# Nanobody recognition of a clostridial DUF1659 protein

The target is a DUF1659 domain-containing protein from Clostridium.

Target sequence: MAVNNVKTSKAINLICKVGVDNDGKDILKSQRFSKIKVSATDEELYELATEVDNLLAGEMKQVVKEEKGYLLG

Starting nanobody, numbered sequentially along the chain: DVQLVESGGGLVQPGGSLRLSCAASGFTISDYPSGWFRQAPGKEREFIGSILGGDGDTFYAVSEKGRFTISRDNSKNTLYLQMNSLRPEDTAVYYCAAVVDDDSVRIGLYWGQGTLVTVSS

Computed backbone of the complex, before any changes:
Amino acid sequence: MAVNNVKTSKAINLICKVGVDNDGKDILKSQRFSKIKVSATDEELYELATEVDNLLAGEMKQVVKEEKGYLLG
Amino acid sequence: DVQLVESGGGLVQPGGSLRLSCAASGFTISDYPSGWFRQAPGKEREFIGSILGGDGDTFYAVSEKGRFTISRDNSKNTLYLQMNSLRPEDTAVYYCAAVVDDDSVRIGLYWGQGTLVTVSS
């Protein structure tokens, strides 16, 4: 019996520097976008990240892609 | 139908204070990054500061020197910019912006129409 992967969501998490702690280490927080079309390409996701970076004055450090789905048999 | 509408601009004397509002519709302001920009006559648009979705961590341009504060009221779906110790060089059109994801609208950066702040004696 074949198992089908039915993808239901795609999201990105942007890891952003929000400050520096008392020891001089970066304080990092994430901004999540969870309503992204499953069909969105990596290039489209990176363009969204670039728009957020404009709001953060270049403090974005990492772009993390997330995908979820169900396995149905 | 993501929409941002600024209000609260006007004429204010040097040293005065003014609070700008940015009413958001079509999305929840506290879930997404948003912020404030301004553009003075003959100058490029300048970043003032922003606030992340979620916990509401804020970022400010170095040039602000602590005179401006960004906040939001989630019950009114509204972003604020509190401006204190205003100077004539703060005269500009002030814009709010947000980055929003929604399958029914374009994912990206959205801008309000702007509100004019004039600082003059």

All structures and binding effects described here come from computation, and none has been measured in a laboratory.

## The CDR2 face near target Val18 and Leu56

The first mutation, L52N, replaces a CDR2 leucine that rests against target Leu56. The variant is predicted to bind worse than the starting design, which remains the running best. It has no reliable bound pose, so the reason is uncertain, but a polar amide may be a poor partner for this nonpolar patch.

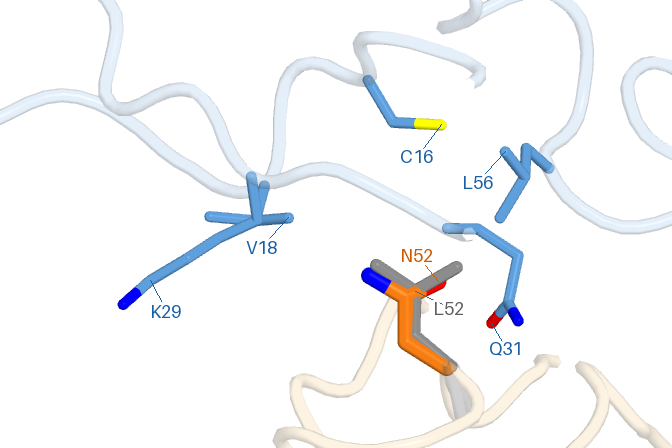
L52N overlaid on the earlier pose near target Cys16, Val18 and Leu56, with the old side chain gray, the new one orange and target residues blue. The close-ups each come from a single predicted structure, whose polar contacts are dashed; the text goes by what most predictions agree on, which may be fewer bonds.

S50G and D101S alter two hydrogen-bonding residues. Binder Ser50 touches target Leu55 and bonds to its backbone, while binder Asp101 meets target Phe33 and Lys35 and bonds to the backbone of Ser34 and Lys35. Computationally, the variant binds comparably to the running best and is set aside. Gly50 makes no lasting contact, and Ser101 keeps only target Phe33. Binder Phe59 loses target Glu59, but binder Phe47 gains Leu56, which may offset some of the losses.

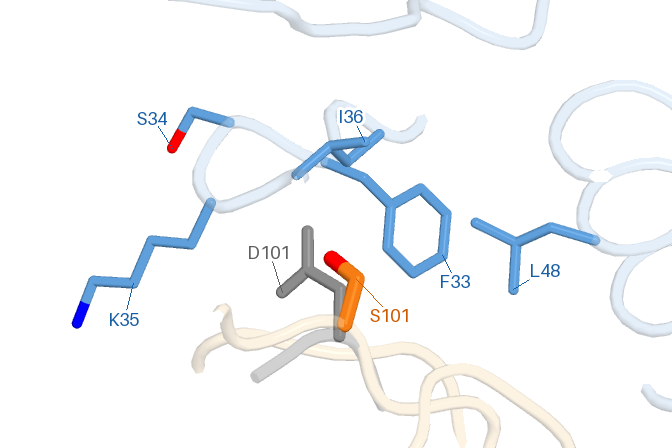
D101S beside target Phe33, Ser34 and Lys35.

F59W enlarges a CDR2 ring that lies against target Lys17, Val18, Leu56 and Glu59. Should it be made, recognition is expected to continue essentially unaltered, so Phe59 stays. The tryptophan retains only target Val18, and binder Val99 loses target Leu48. The wider reach of phenylalanine therefore seems dispensable.

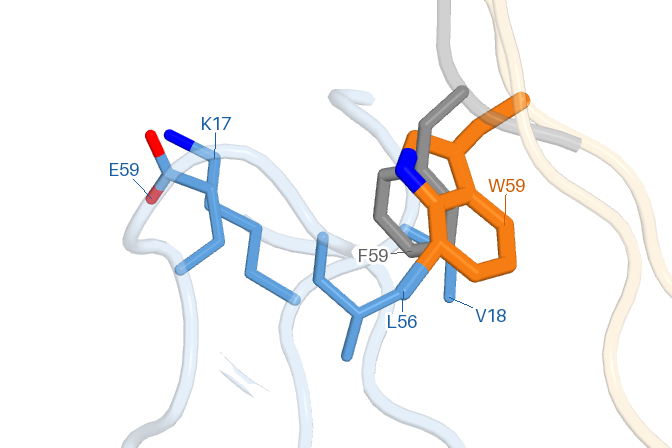
F59W among target Lys17, Val18, Leu56 and Glu59.

L52S, D57S, V105G and I107L span CDR2 and CDR3. Binder Leu52 touches target Leu56, Asp57 meets target Val18 and Lys29, Ile107 meets target Leu48, and Val105 has no regular partner. With all four mutations, modelled binding drops sharply. No dependable complex emerges. A polar residue at 52 is a plausible cause, given L52N, but its share cannot be separated.

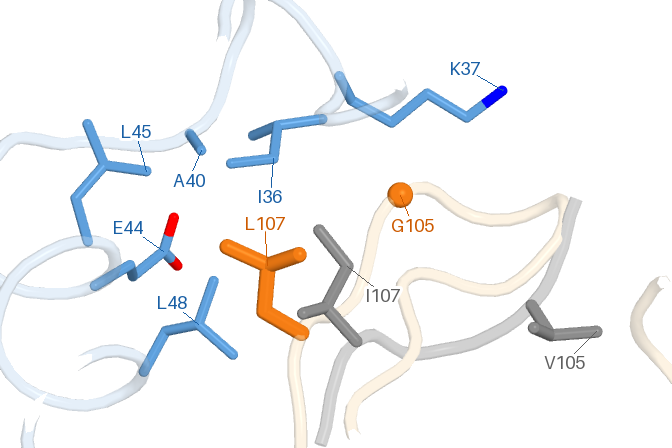
I107L and V105G near target Ile36, Lys37 and Leu48.

## Around target Phe33, Glu51 and Leu55

P33H changes a CDR1 proline nestled among target Gln31, Phe33, Val52 and Leu55. It comes with L109R, at a CDR3 leucine that touches target Glu51 and hydrogen-bonds to it through the binder backbone. Predicted binding is far weaker than that of the running best, with no trustworthy pose. Histidine may crowd the proline's niche, and any attraction between arginine and target Glu51 appears insufficient to rescue the pair.

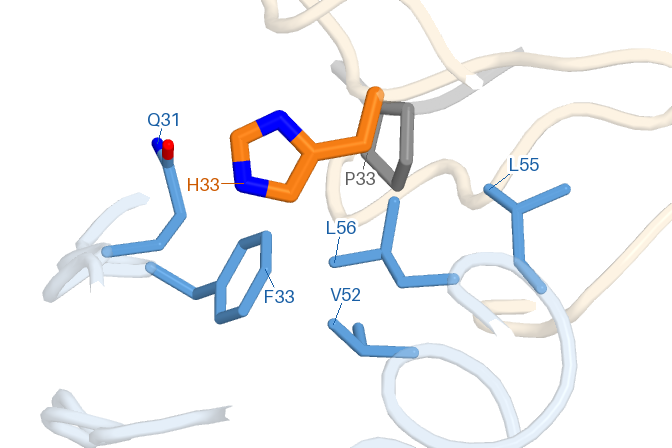
P33H among target Gln31, Phe33, Val52 and Leu55.

The next variant combines S34A, F59K, A97W and D103Q. Binder Phe59 covers its patch around target Val18 and Leu56, whereas binder Ser34 and Ala97 only graze target Leu55, and Asp103 grazes target Lys35 and Lys37. The variant is predicted to bind worse, and its placement is unresolved. A charge at 59 or added bulk at 97 could be responsible.

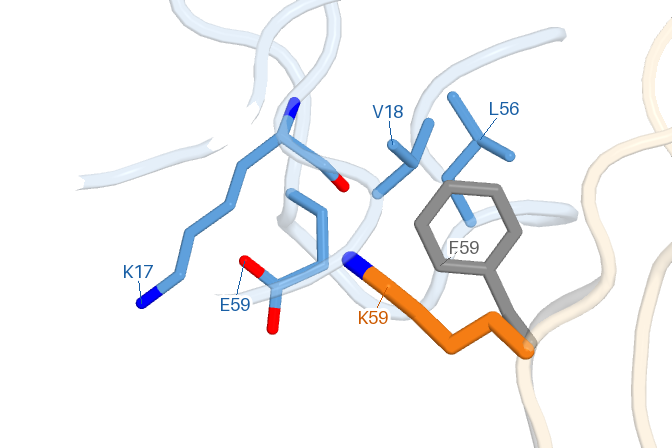
F59K overlaid on the earlier pose beside target Lys17, Val18, Leu56 and Glu59.

S34G, L52I, D57R and D101F involve all three binding loops. Binder Ser34 brushes target Leu55, Leu52 meets target Leu56, Asp57 lies against target Val18 and Lys29, and Asp101 holds the target stretch from Phe33 to Lys35. Computationally, this binder compares very unfavorably with the running best, and its contacts cannot be assigned. Arginine might be repelled by target Lys29, and a phenyl ring cannot replace a carboxylate's hydrogen bonds, although the earlier D101S variant tolerates their loss.

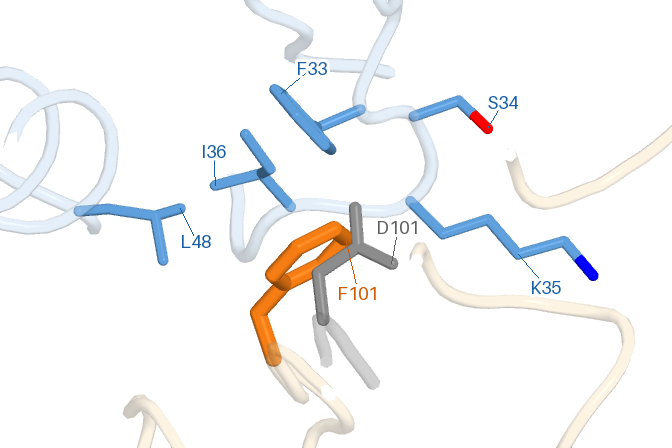
D101F beside target Phe33, Ser34, Lys35 and Ile36.

L109W puts a broad indole in place of the CDR3 leucine next to target Glu51. With this mutation, recognition is expected to improve, and the variant becomes the running best. Trp109 gives up the backbone hydrogen bond but reaches both Glu51 and Leu55 on the target helix. Binder Ile107 gains target Phe33, while binder Pro33, Leu52 and Val99 lose target Val52, Leu56 and Leu48, respectively. Better coverage of Leu55 probably outweighs these losses.

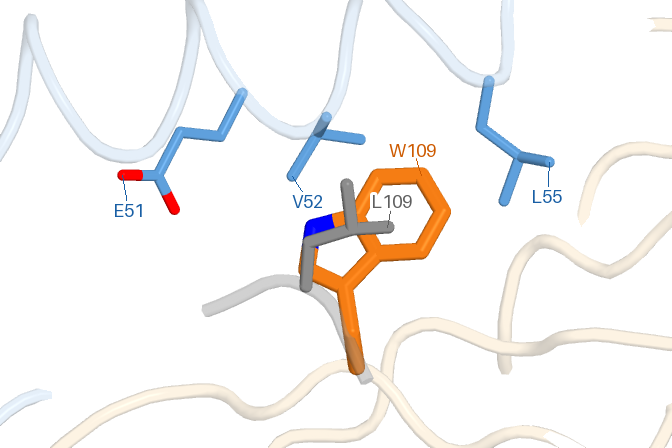
L109W beside target Glu51, Val52 and Leu55.

P33G and D55P remove one proline and introduce another. Binder Pro33 now touches target Gln31, Phe33 and Leu55, and Asp55 in CDR2 forms a salt bridge with target Lys29. Binding falls steeply in the model, which finds no convincing pose. Both mutations change backbone flexibility as well as removing contacting side chains, so either could disturb its loop.

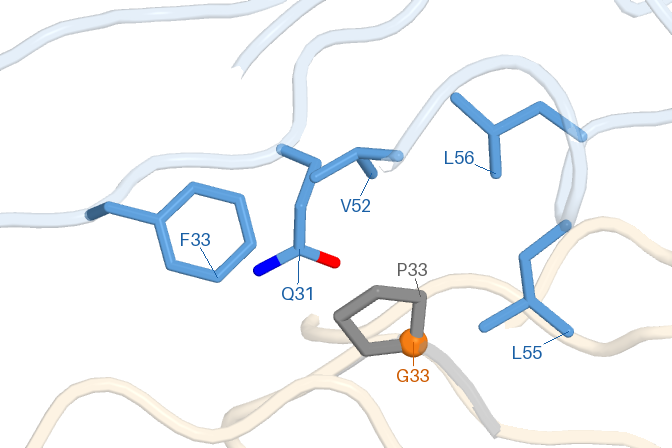
P33G overlaid on the earlier pose near target Gln31, Phe33 and Leu55.

P33A trims the same proline, while I107L shifts the branch of a side chain touching target Phe33 and Leu48. Computed binding is much weaker than that of the running best, and the bound arrangement is uncertain. Suspicion falls on the loss of the compact, rigid proline ring, though that change is not tested alone.

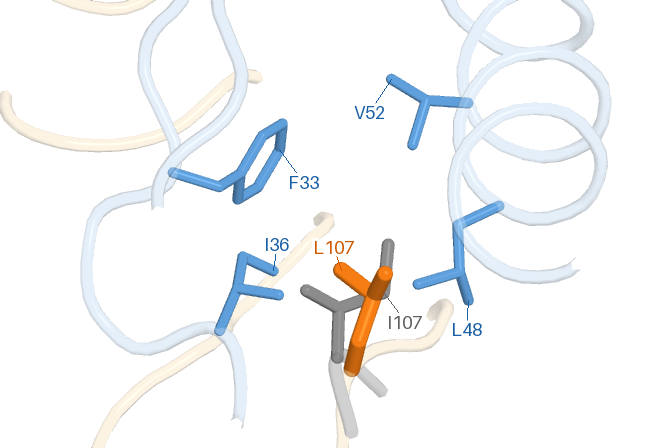
I107L overlaid on the earlier pose near target Phe33, Ile36 and Leu48.

S50Y places an aromatic ring where binder Ser50 bonds to the backbone of target Leu55. The variant is predicted to bind far worse and has no well-defined pose. Since glycine is tolerated here alongside D101S, crowding is a likelier explanation than the missing hydrogen bond.

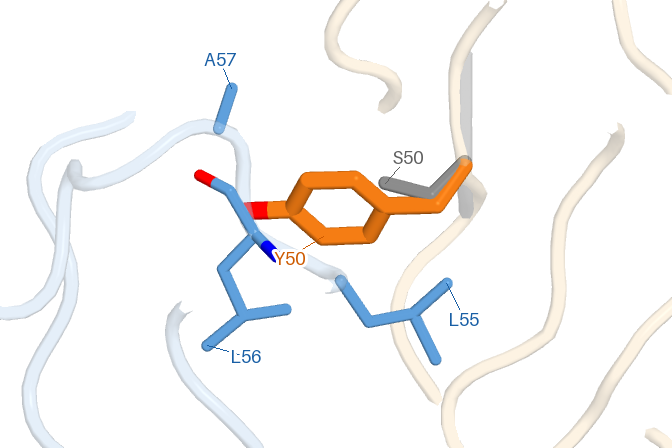
S50Y overlaid on the earlier pose beside target Leu55, Leu56 and Ala57.

## The CDR3 and CDR2 flanks

S104Y and V105G change neighbors in CDR3, where Ser104 skims target Lys35 and Val105 now leans on target Lys37. Computationally, the variant binds favorably compared with the running best, and both mutations are carried forward with Trp109. The new residues make only glancing contact, but binder Leu52 gains target Cys16 and binder Ile107 gains target Ile36. The benefit may be indirect, arising from how the loop settles.

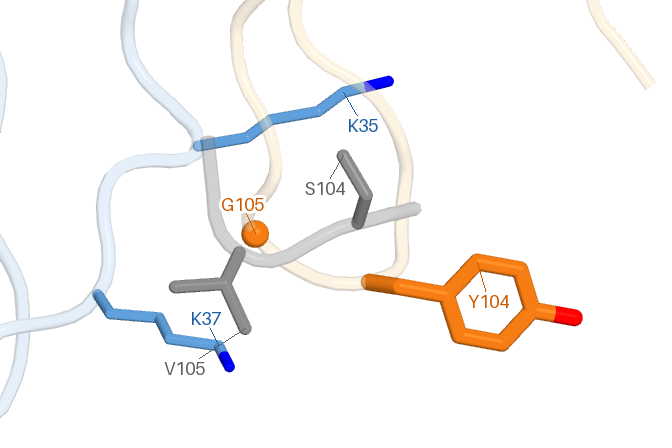
S104Y and V105G near target Lys35 and Lys37.

F59M and W109L replace two aromatic residues, Phe59 against target Val18, Leu56 and Glu59, and Trp109 against target Glu51 and Leu55. Should both be made, recognition is expected to deteriorate greatly. Met59 keeps the same partners, but binder Leu109, Phe47 and Ser50 all lose target Leu55. New contacts from binder Leu52 to target Leu56 and binder Asp57 to target Lys29 apparently cannot compensate.

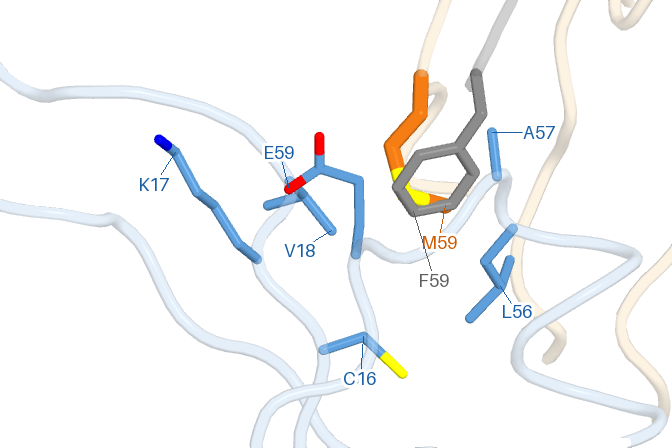
F59M among target Val18, Leu56, Ala57 and Glu59.

W109L alone removes the indole from target Glu51 and Leu55. Modelled binding drops heavily, so Trp109 stays. Leu109 reaches only Glu51, and binder Asp57 loses a salt bridge to target Lys29, although binder Leu52, Phe59 and Val99 gain target Leu56, Lys17 and Glu51, respectively. This reversal is sufficient for a large loss in the present background, plausibly because it uncovers Leu55.

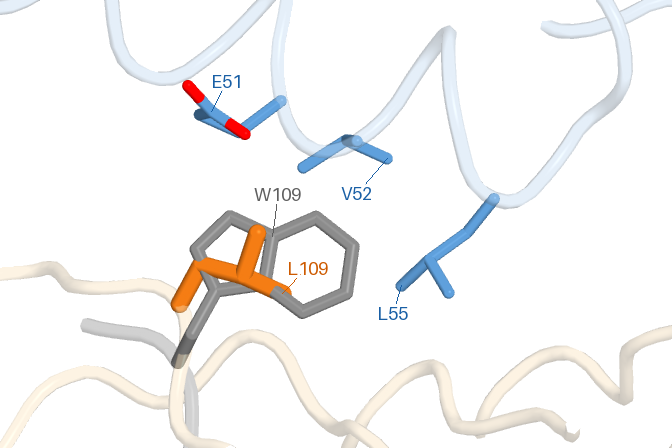
W109L beside target Glu51, Val52 and Leu55.

D55G and I107L change the aspartate paired with target Lys29 and the isoleucine touching target Phe33, Ile36 and Leu48. Predicted binding is on par with that of the running best, and neither mutation is kept. Gly55 has no stable partner, Leu107 loses target Ile36, and binder Leu52 and Val99 lose target Cys16 and Val52, respectively. The Asp55 salt bridge seems optional, and the tolerance of Leu107 points toward P33A as the trouble in their earlier pairing.

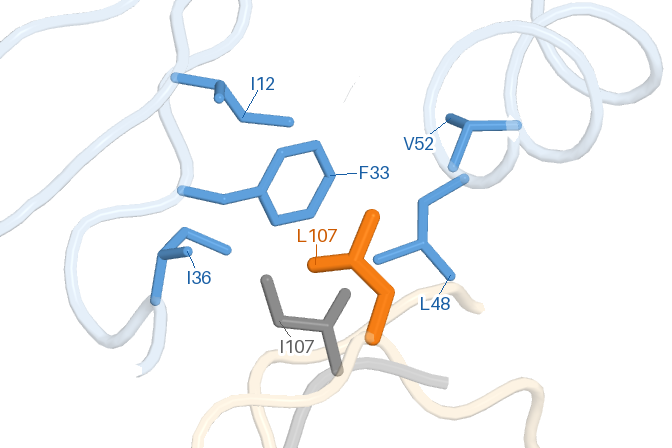
I107L among target Phe33, Ile36, Leu48 and Val52.

## The loops along target Gln31 to Lys35

Y32L, F59M, V99A and W109L arrive together. Binder Tyr32 touches target Phe33, Val99 touches target Phe33 and Val52, Phe59 covers target Val18, Leu56 and Glu59, and Trp109 covers target Glu51 and Leu55. The variant is predicted to bind better and becomes the running best.

Leu32 adds target Gln31, Met59 trades target Val18 for Ala57, and Ala99 keeps the valine's partners. Leu109 now reaches target Leu55 as well as Glu51. Binder Pro33 exchanges target Phe33 for Leu56, binder Phe37 and Leu52 gain target Asn54 and Lys29, respectively, and binder Asp31 loses its backbone bond to target Gln31. Smaller side chains may let the surfaces settle so that leucine suffices at 109, but no single mutation can be credited.

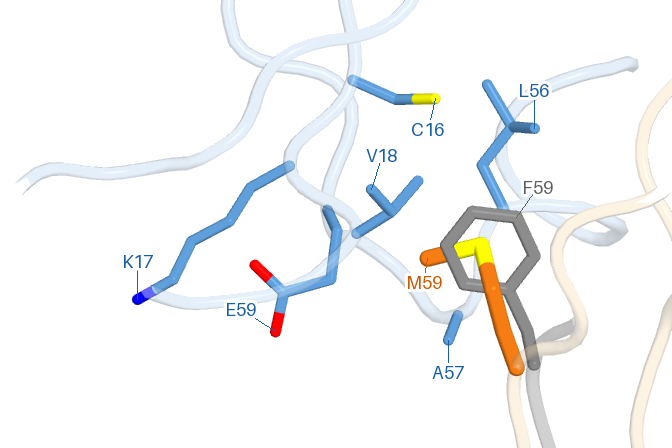
F59M with target Val18, Leu56, Ala57 and Glu59.

L52I, G53Y, A98M and A99W alter adjacent pairs in CDR2 and CDR3. Binder Leu52 meets target Cys16, Lys29 and Gln31, and the Gly53 backbone bonds to that glutamine. Binder Ala98 brushes target Leu55, while Ala99 sits against target Phe33 and Val52. Computationally, the variant binds very unfavorably compared with the running best. It cannot be placed with confidence, but three much larger side chains could well overfill the interface.

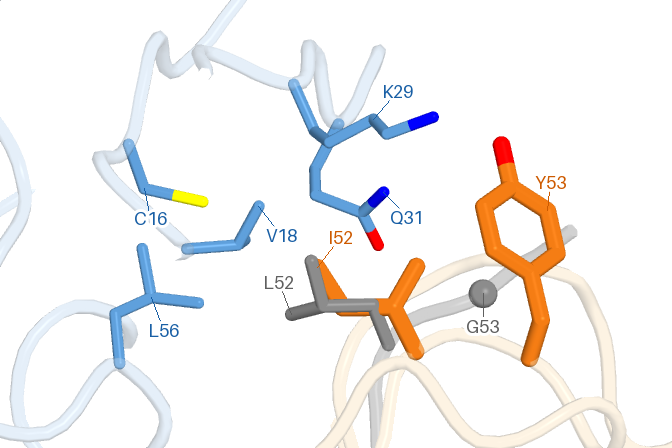
L52I and G53Y overlaid on the earlier pose near target Cys16, Lys29 and Gln31.

Y104D and G105V change two CDR3 residues that now lack persistent target contacts. Should both be made, recognition is expected to improve, and both are kept. Neither new residue holds the target directly. Instead, binder Asp101 adds a hydrogen bond to target Ser34, binder Arg106 forms a salt bridge with target Glu51, and binder Ile107 gains target Lys35. The pair probably helps by positioning the rest of the loop.

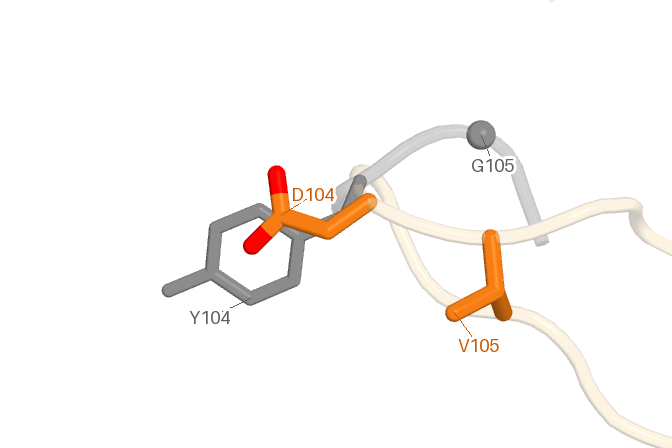
Y104D and G105V, with the earlier binder overlaid on the variant's pose and no target residue near enough to draw.

## The interface as a whole

This last variant is the overall best, with far better predicted binding than the start and a confidently modelled interface. Its net mutations are Y32L, F59M, V99A and S104D.

Final sequence: DVQLVESGGGLVQPGGSLRLSCAASGFTISDLPSGWFRQAPGKEREFIGSILGGDGDTMYAVSEKGRFTISRDNSKNTLYLQMNSLRPEDTAVYYCAAAVDDDDVRIGLYWGQGTLVTVSS

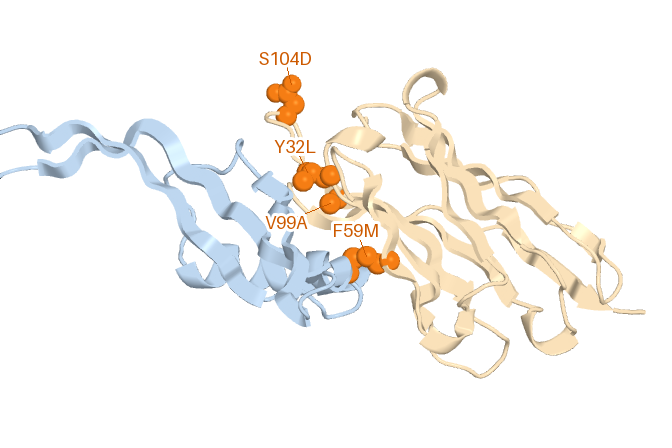
The final complex, with the target pale blue, the binder pale orange and side chains that differ from the start as orange spheres.

The predictions favor close nonpolar coverage of target Leu55 and Phe33. Binder Pro33, Leu109 and the framework residues Phe37 and Phe47 surround the former, while binder Leu32, Ala99 and Ile107 meet the latter. Position 109 does best when it reaches target Leu55, which takes tryptophan in one background and only leucine in another. The predictions also favor a small residue at binder position 50 and leucine at 52, while 59 accepts several large nonpolar side chains.

Polar contacts complete the modelled interface: binder Gly53 with target Gln31, binder Asp55 and Asp57 with target Lys29, binder Asp101 with target Ser34 and Lys35, and binder Arg106 with target Glu51. Those made by Asp55 and Asp101 appear replaceable, and positions 104 and 105 seem to matter through loop shape.

The clearest things to avoid are bulk at 50 and a polar side chain at 52. The predictions also disfavor replacing Pro33 or placing large residues at 53 and 97 to 99, although that evidence comes only from combined mutations.